Side-chain replacements in a nanobody directed at a death-on-curing toxin

An aspartate on a helix of the target lay at the centre of the site, within reach of all three CDR loops of the starting nanobody. The target was a death-on-curing family toxin of a type II toxin-antitoxin system from Plesiomonas shigelloides. All structures and binding effects described here were computed, not measured.

Target sequence: MIYLEKDEIVKVNNQVTGHAVIINAGALDNAVEGPQRTFSGHEIYPTLPGKVYALALPIAQNHPFADGNKRTATISVNQFLQLNGHFVSQDDQAILIDNINNLADENPIEEDDFIEAVGDIIQPNGV

Starting nanobody: QVQLVESGGGLVQAGGSLRLSCGASGTTSSIRIMGWYRQASGKQRELVASIFRRGTAYYADSVKGRFTISRDNAKNTVYLQMNSLKPEDTAVYYCKARTREGYDLDDYWGQGTQVTVSS

Numbering is sequential along each chain. That aspartate, target D120, initially formed salt bridges with binder R32 and R100, while binder L47, F52 and Y58 gathered around target I95. Each trial modified the best design so far, termed the reference, and all replacements were in the binder.

Trial 1. The prediction for F52G+R100G+L105D was, in short, far weaker binding. No reliable complex emerged. The glycines removed the ring lying against target I95, A117 and D120 and the arginine paired with D120, while binder D105 put an acid where leucine had touched that same aspartate. Any of these could have been responsible.

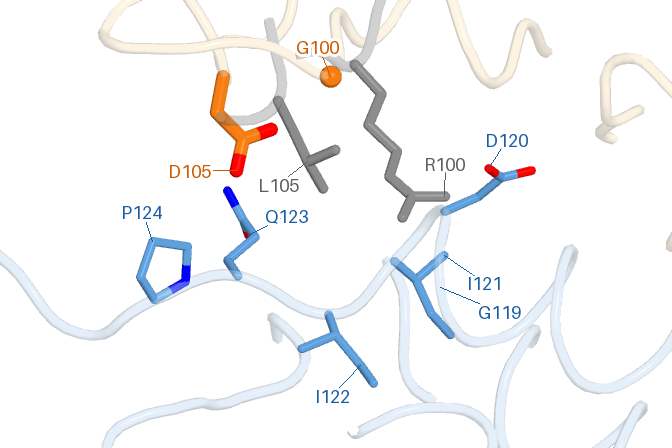
L105D and R100G beside target G119, D120, I121 and Q123, with old side chains in gray, new ones in orange and target residues in blue. Each close-up shows one of several predicted models, with close polar atoms joined by dashes; some don't hold up in repeat predictions, and the text doesn't count them.

Trial 2. Introduced into the reference, R32Y+A57N+R98W greatly impaired predicted binding, and the variant could not be placed with confidence. Binder R32 had paired with target E116 and D120, and binder R98 with target D92, whereas A57 had only grazed the surface. Losing positive charge opposite these acids was a plausible cause.

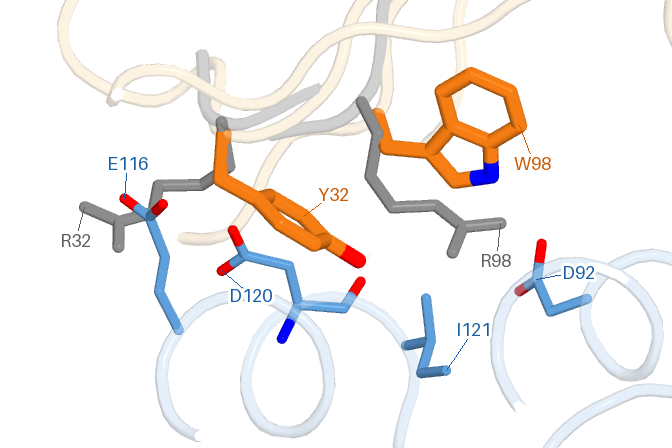
R32Y and R98W, superimposed on the earlier design's pose, with target D92, E116, D120 and I121.

Trial 3. S29G+F52N+R100K was computed to be favorable and became the reference. Binder N52 exchanged the ring's packing for a hydrogen bond to target D120. K100 kept the bond to the target G119 backbone but lost the salt bridge, and position 29 made no lasting contact. Target E116 switched its ionic partner from binder R32 to R53. The new polar contacts may have outweighed the losses, although no replacement was tested alone.

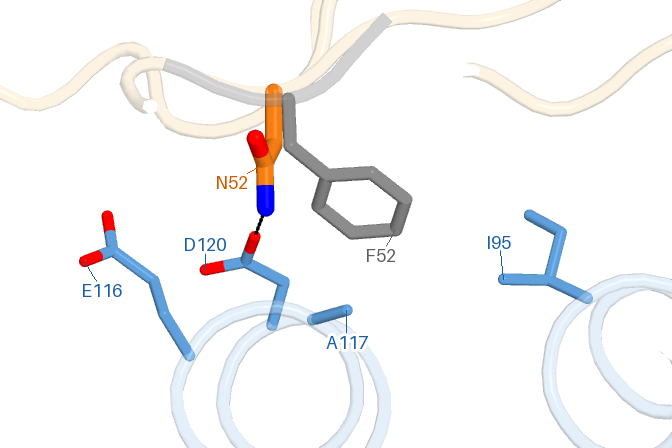
F52N with target I95, E116, A117 and D120.

Trial 4. For I33L+E101D, the modelled consequence for complex formation was a gain, and both replacements were carried forward. Binder I33 had rested against target D120, whereas leucine only brushed target I95 and I121. Binder position 101 had no persistent contact before or after, and R32 lost its packing against target D120. The contacts did not explain the improvement.

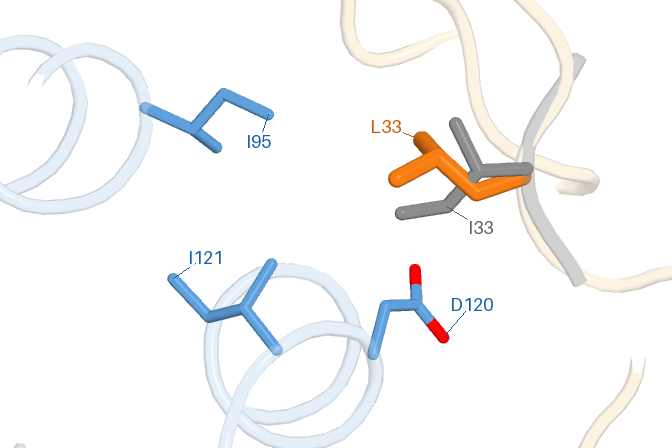
I33L with target I95, D120 and I121.

Trial 5. Taken as a whole, Y103E+D104Y+D106Y was expected to bind more tightly than the reference, which it replaced. Binder E103 preserved the contact with target P124 and also lay against target H86, forming a hydrogen bond. Binder position 104, previously unengaged, now met target P124, while position 106 stayed free. Binder L105 also gained packing against target D120. The broader CDR3 footprint probably helped, as aromatic rings sit well against proline.

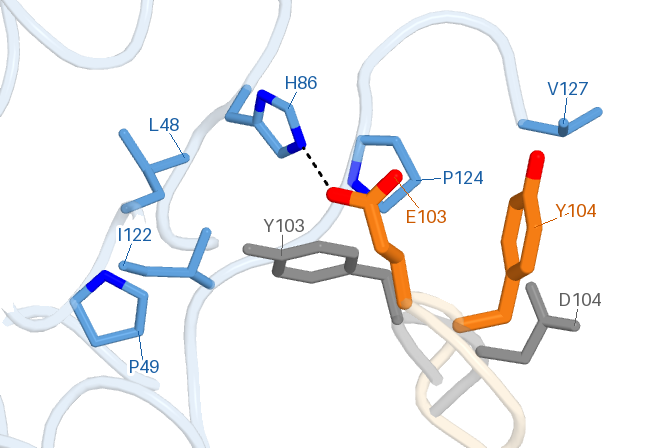
Y103E and D104Y with target H86, I122, P124 and V127.

Trial 6. In brief, R32N+L33N+N52K gave far worse predicted binding. At binder position 32, salt bridges to target D120 and E116 (the latter present again in the reference) gave way to a hydrogen bond with D120. N33 remained marginal, and K52 left target D120 for the D113 backbone, E116 and A117. The added lysine apparently could not make up for the contacts surrendered.

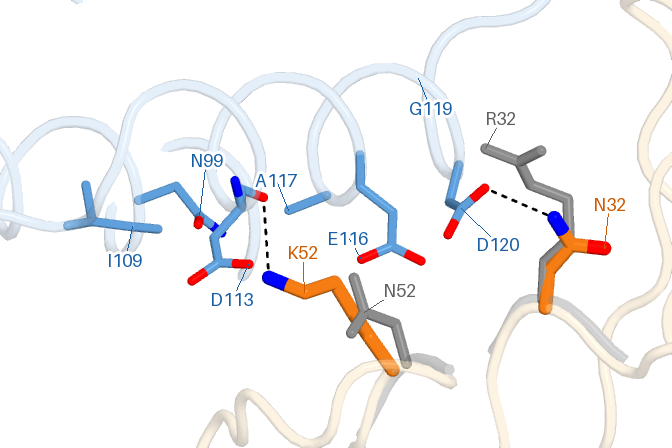
N52K and R32N with target D113, E116, A117 and D120.

Trial 7. Placed in the reference, R54H+T56Y weakened modelled binding. Histidine still lay against target E116 but lacked the arginine's salt bridge to target D113 and contact with D112. Tyrosine, replacing a scarcely engaged threonine, reached target I109 and hydrogen-bonded to N102, while binder N52 lost its bond to target D120. The new contacts seemed worth less than the old.

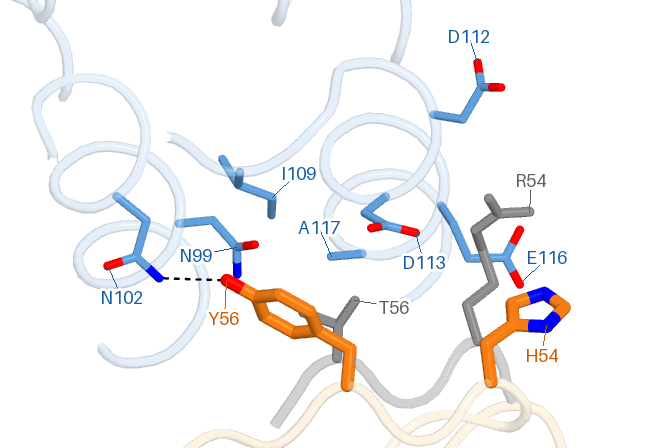
T56Y and R54H with target N102, I109, D112, D113 and E116.

Trial 8. R54E+R98A+L105E was computed to be strongly unfavorable and yielded no dependable pose. It removed the arginines paired with target D113 and D92, as well as the leucine lying across target D120, I121 and Q123. Repulsion between the new glutamates and this acidic surface probably compounded those losses.

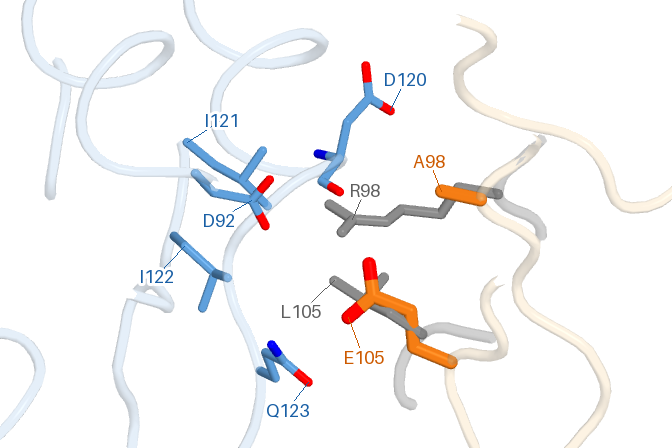
L105E and R98A, superimposed on the earlier design's pose, with target D92, D120, I121 and Q123.

Trial 9. The predicted consequence of N52D+R53Y+Y104W for complex formation was a large loss. Binder D52 set a negative charge beside target D120, where asparagine had made a hydrogen bond, and Y53 reduced the salt bridge with target E116 to a hydrogen bond. W104 retained target P124 and extended to G126, but poorer charge complementarity appeared to dominate.

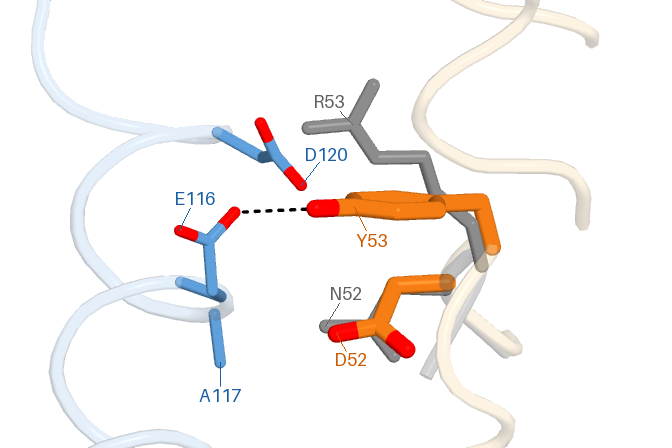
N52D and R53Y with target E116, A117 and D120.

Trial 10. As a set, S50R+R53P+L105V was expected to bind far less tightly than the reference. Binder R50 gained a salt bridge to target D92 and fuller contact with I95. However, proline abandoned target E116, the shorter valine kept target Q123 but not D120 or I121, and binder N52 and R54 also lost contacts. Proline may have distorted CDR2, although its effect was not isolated.

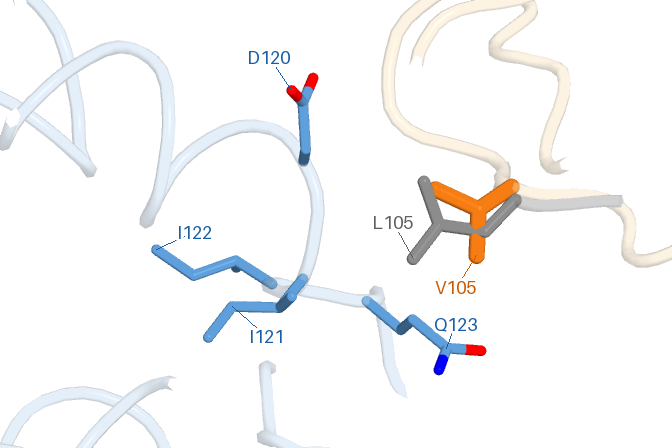
L105V with target D120, I121, I122 and Q123.

Trial 11. For N52F+K100R+E103D, the prediction was simply worse binding. The restored binder F52 packed around target I95 in place of hydrogen-bonding to D120, and R100 regained its salt bridge. The shorter D103 kept target P124 but lost H86, and binder R53 parted from target E116. The result agreed with trial 3, although E103D prevented a clean test of the reversions.

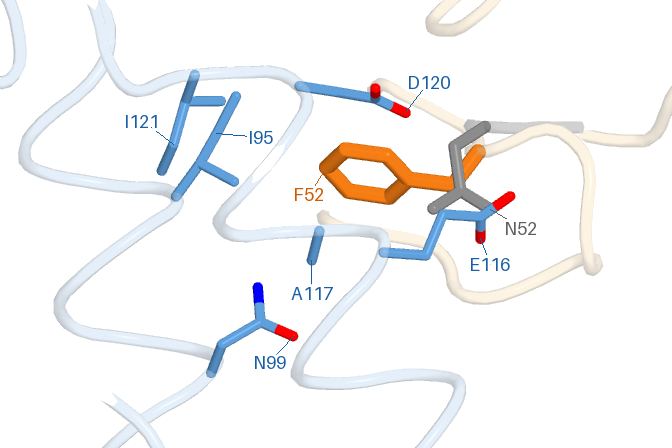
N52F with target I95, A117, D120 and I121.

Trial 12. Swapped into the reference, L33K+L105Q impaired computed binding. Binder K33 turned a marginal position into a salt bridge with target D92 and packed against I95. Q105 hydrogen-bonded to target Q123 but no longer covered D120 and I121. As in trial 10, a new ion pair accompanied poorer packing at binder position 105, suggesting that the leucine's fit was hard to compensate for.

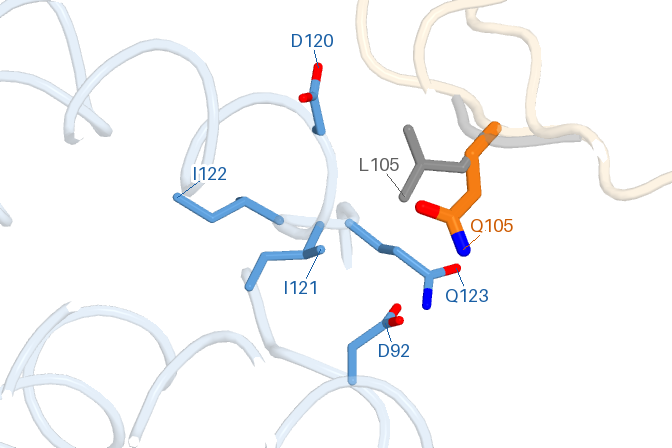
L105Q with target D120, I121, I122 and Q123.

Trial 13. R32N+S50D+Y58L was modelled as highly unfavorable. Binder N32 again offered only a hydrogen bond to target D120, D50 remained at the fringe of target I95, and L58 kept target I95 and D98 but lost A94. Binder L47 also withdrew from target I95, and binder N52 lost its hydrogen bond. Both the charged and nonpolar parts of the interface therefore seemed to suffer.

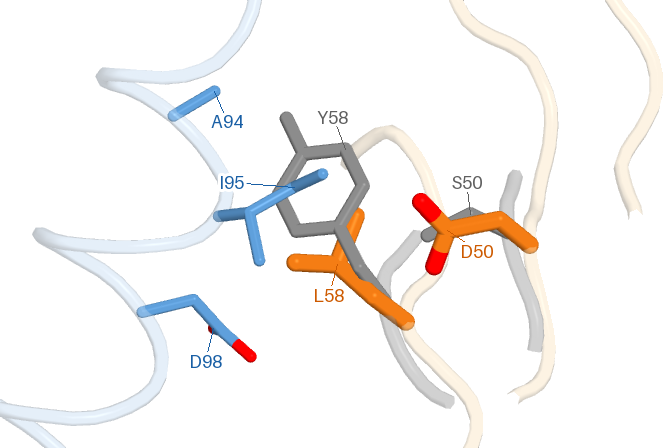
Y58L and S50D with target A94, I95 and D98.

Trial 14. R32F+A57V+R98K brought a large predicted loss in complex formation. Binder F32 lay against target D120 without pairing with its charge, and V57, like alanine, hardly reached target D98. K98 preserved the salt bridge to target D92 but not the hydrogen bond to the D120 backbone, suggesting a role for arginine's branched head group beyond charge. Binder R53 and L105 also lost contacts.

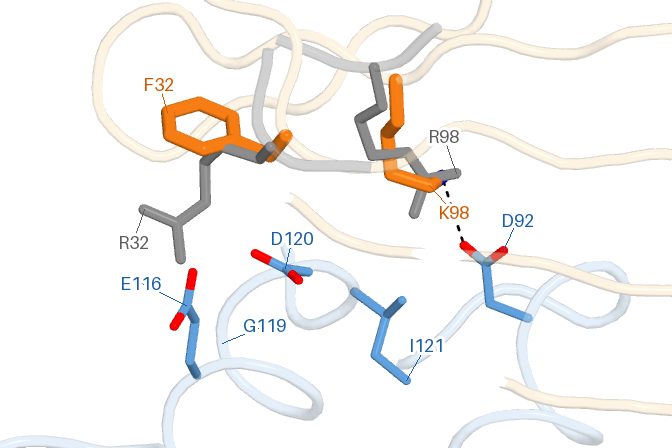
R98K and R32F with target D92, E116 and D120.

Trial 15. Taken together, R32G+L33E+L105I was expected to bind much less tightly than the reference. Glycine gave up the salt bridges to target E116 and D120, binder E33 brought a like charge near target D92, and I105 retained target I121 and Q123 but not D120. Binder R54 took over target E116 from binder R53. Lost attraction and added repulsion were the likely explanation.

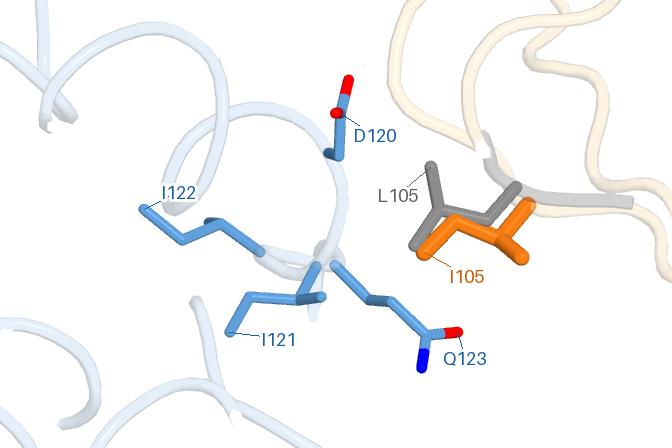
L105I with target D120, I121, I122 and Q123.

The best design was that of trial 5, which carried S29G+I33L+F52N+R100K+E101D+Y103E+D104Y+D106Y. It was predicted to bind far better than the starting nanobody, through a confidently modelled interface.

Final sequence: QVQLVESGGGLVQAGGSLRLSCGASGTTGSIRLMGWYRQASGKQRELVASINRRGTAYYADSVKGRFTISRDNAKNTVYLQMNSLKPEDTAVYYCKARTKDGEYLYDYWGQGTQVTVSS

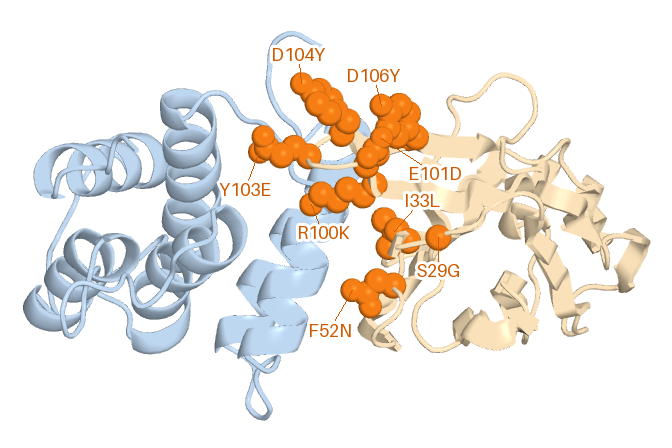
The final complex, with the target in pale blue, the binder in pale orange and side chains that differ from the start as orange spheres.

The predictions favored a binder that met this acidic surface with well-placed arginines: R32 against target E116 and D120, R53 against target E116, R54 against target D113, and R98 against target D92 and the D120 backbone. Hydrogen bonds supplemented them, from the neutral binder N52 to target D120 and from binder K100 to the target G119 backbone. Packing came from large nonpolar or aromatic binder side chains, with L47 and Y58 around target I95, L105 across target D120, I121 and Q123, and Y104 on target P124. An acid was accommodated at the edge, where binder E103 reached target H86.

The predictions disfavored variants that removed those arginines, replaced L105, or put acids at binder positions 33, 50, 52, 54 or 105. Added positive charge at positions 33, 50 or 52 did not rescue variants that had lost established contacts. Because every trial combined replacements, these preferences were inferred from recurring patterns and were not established position by position.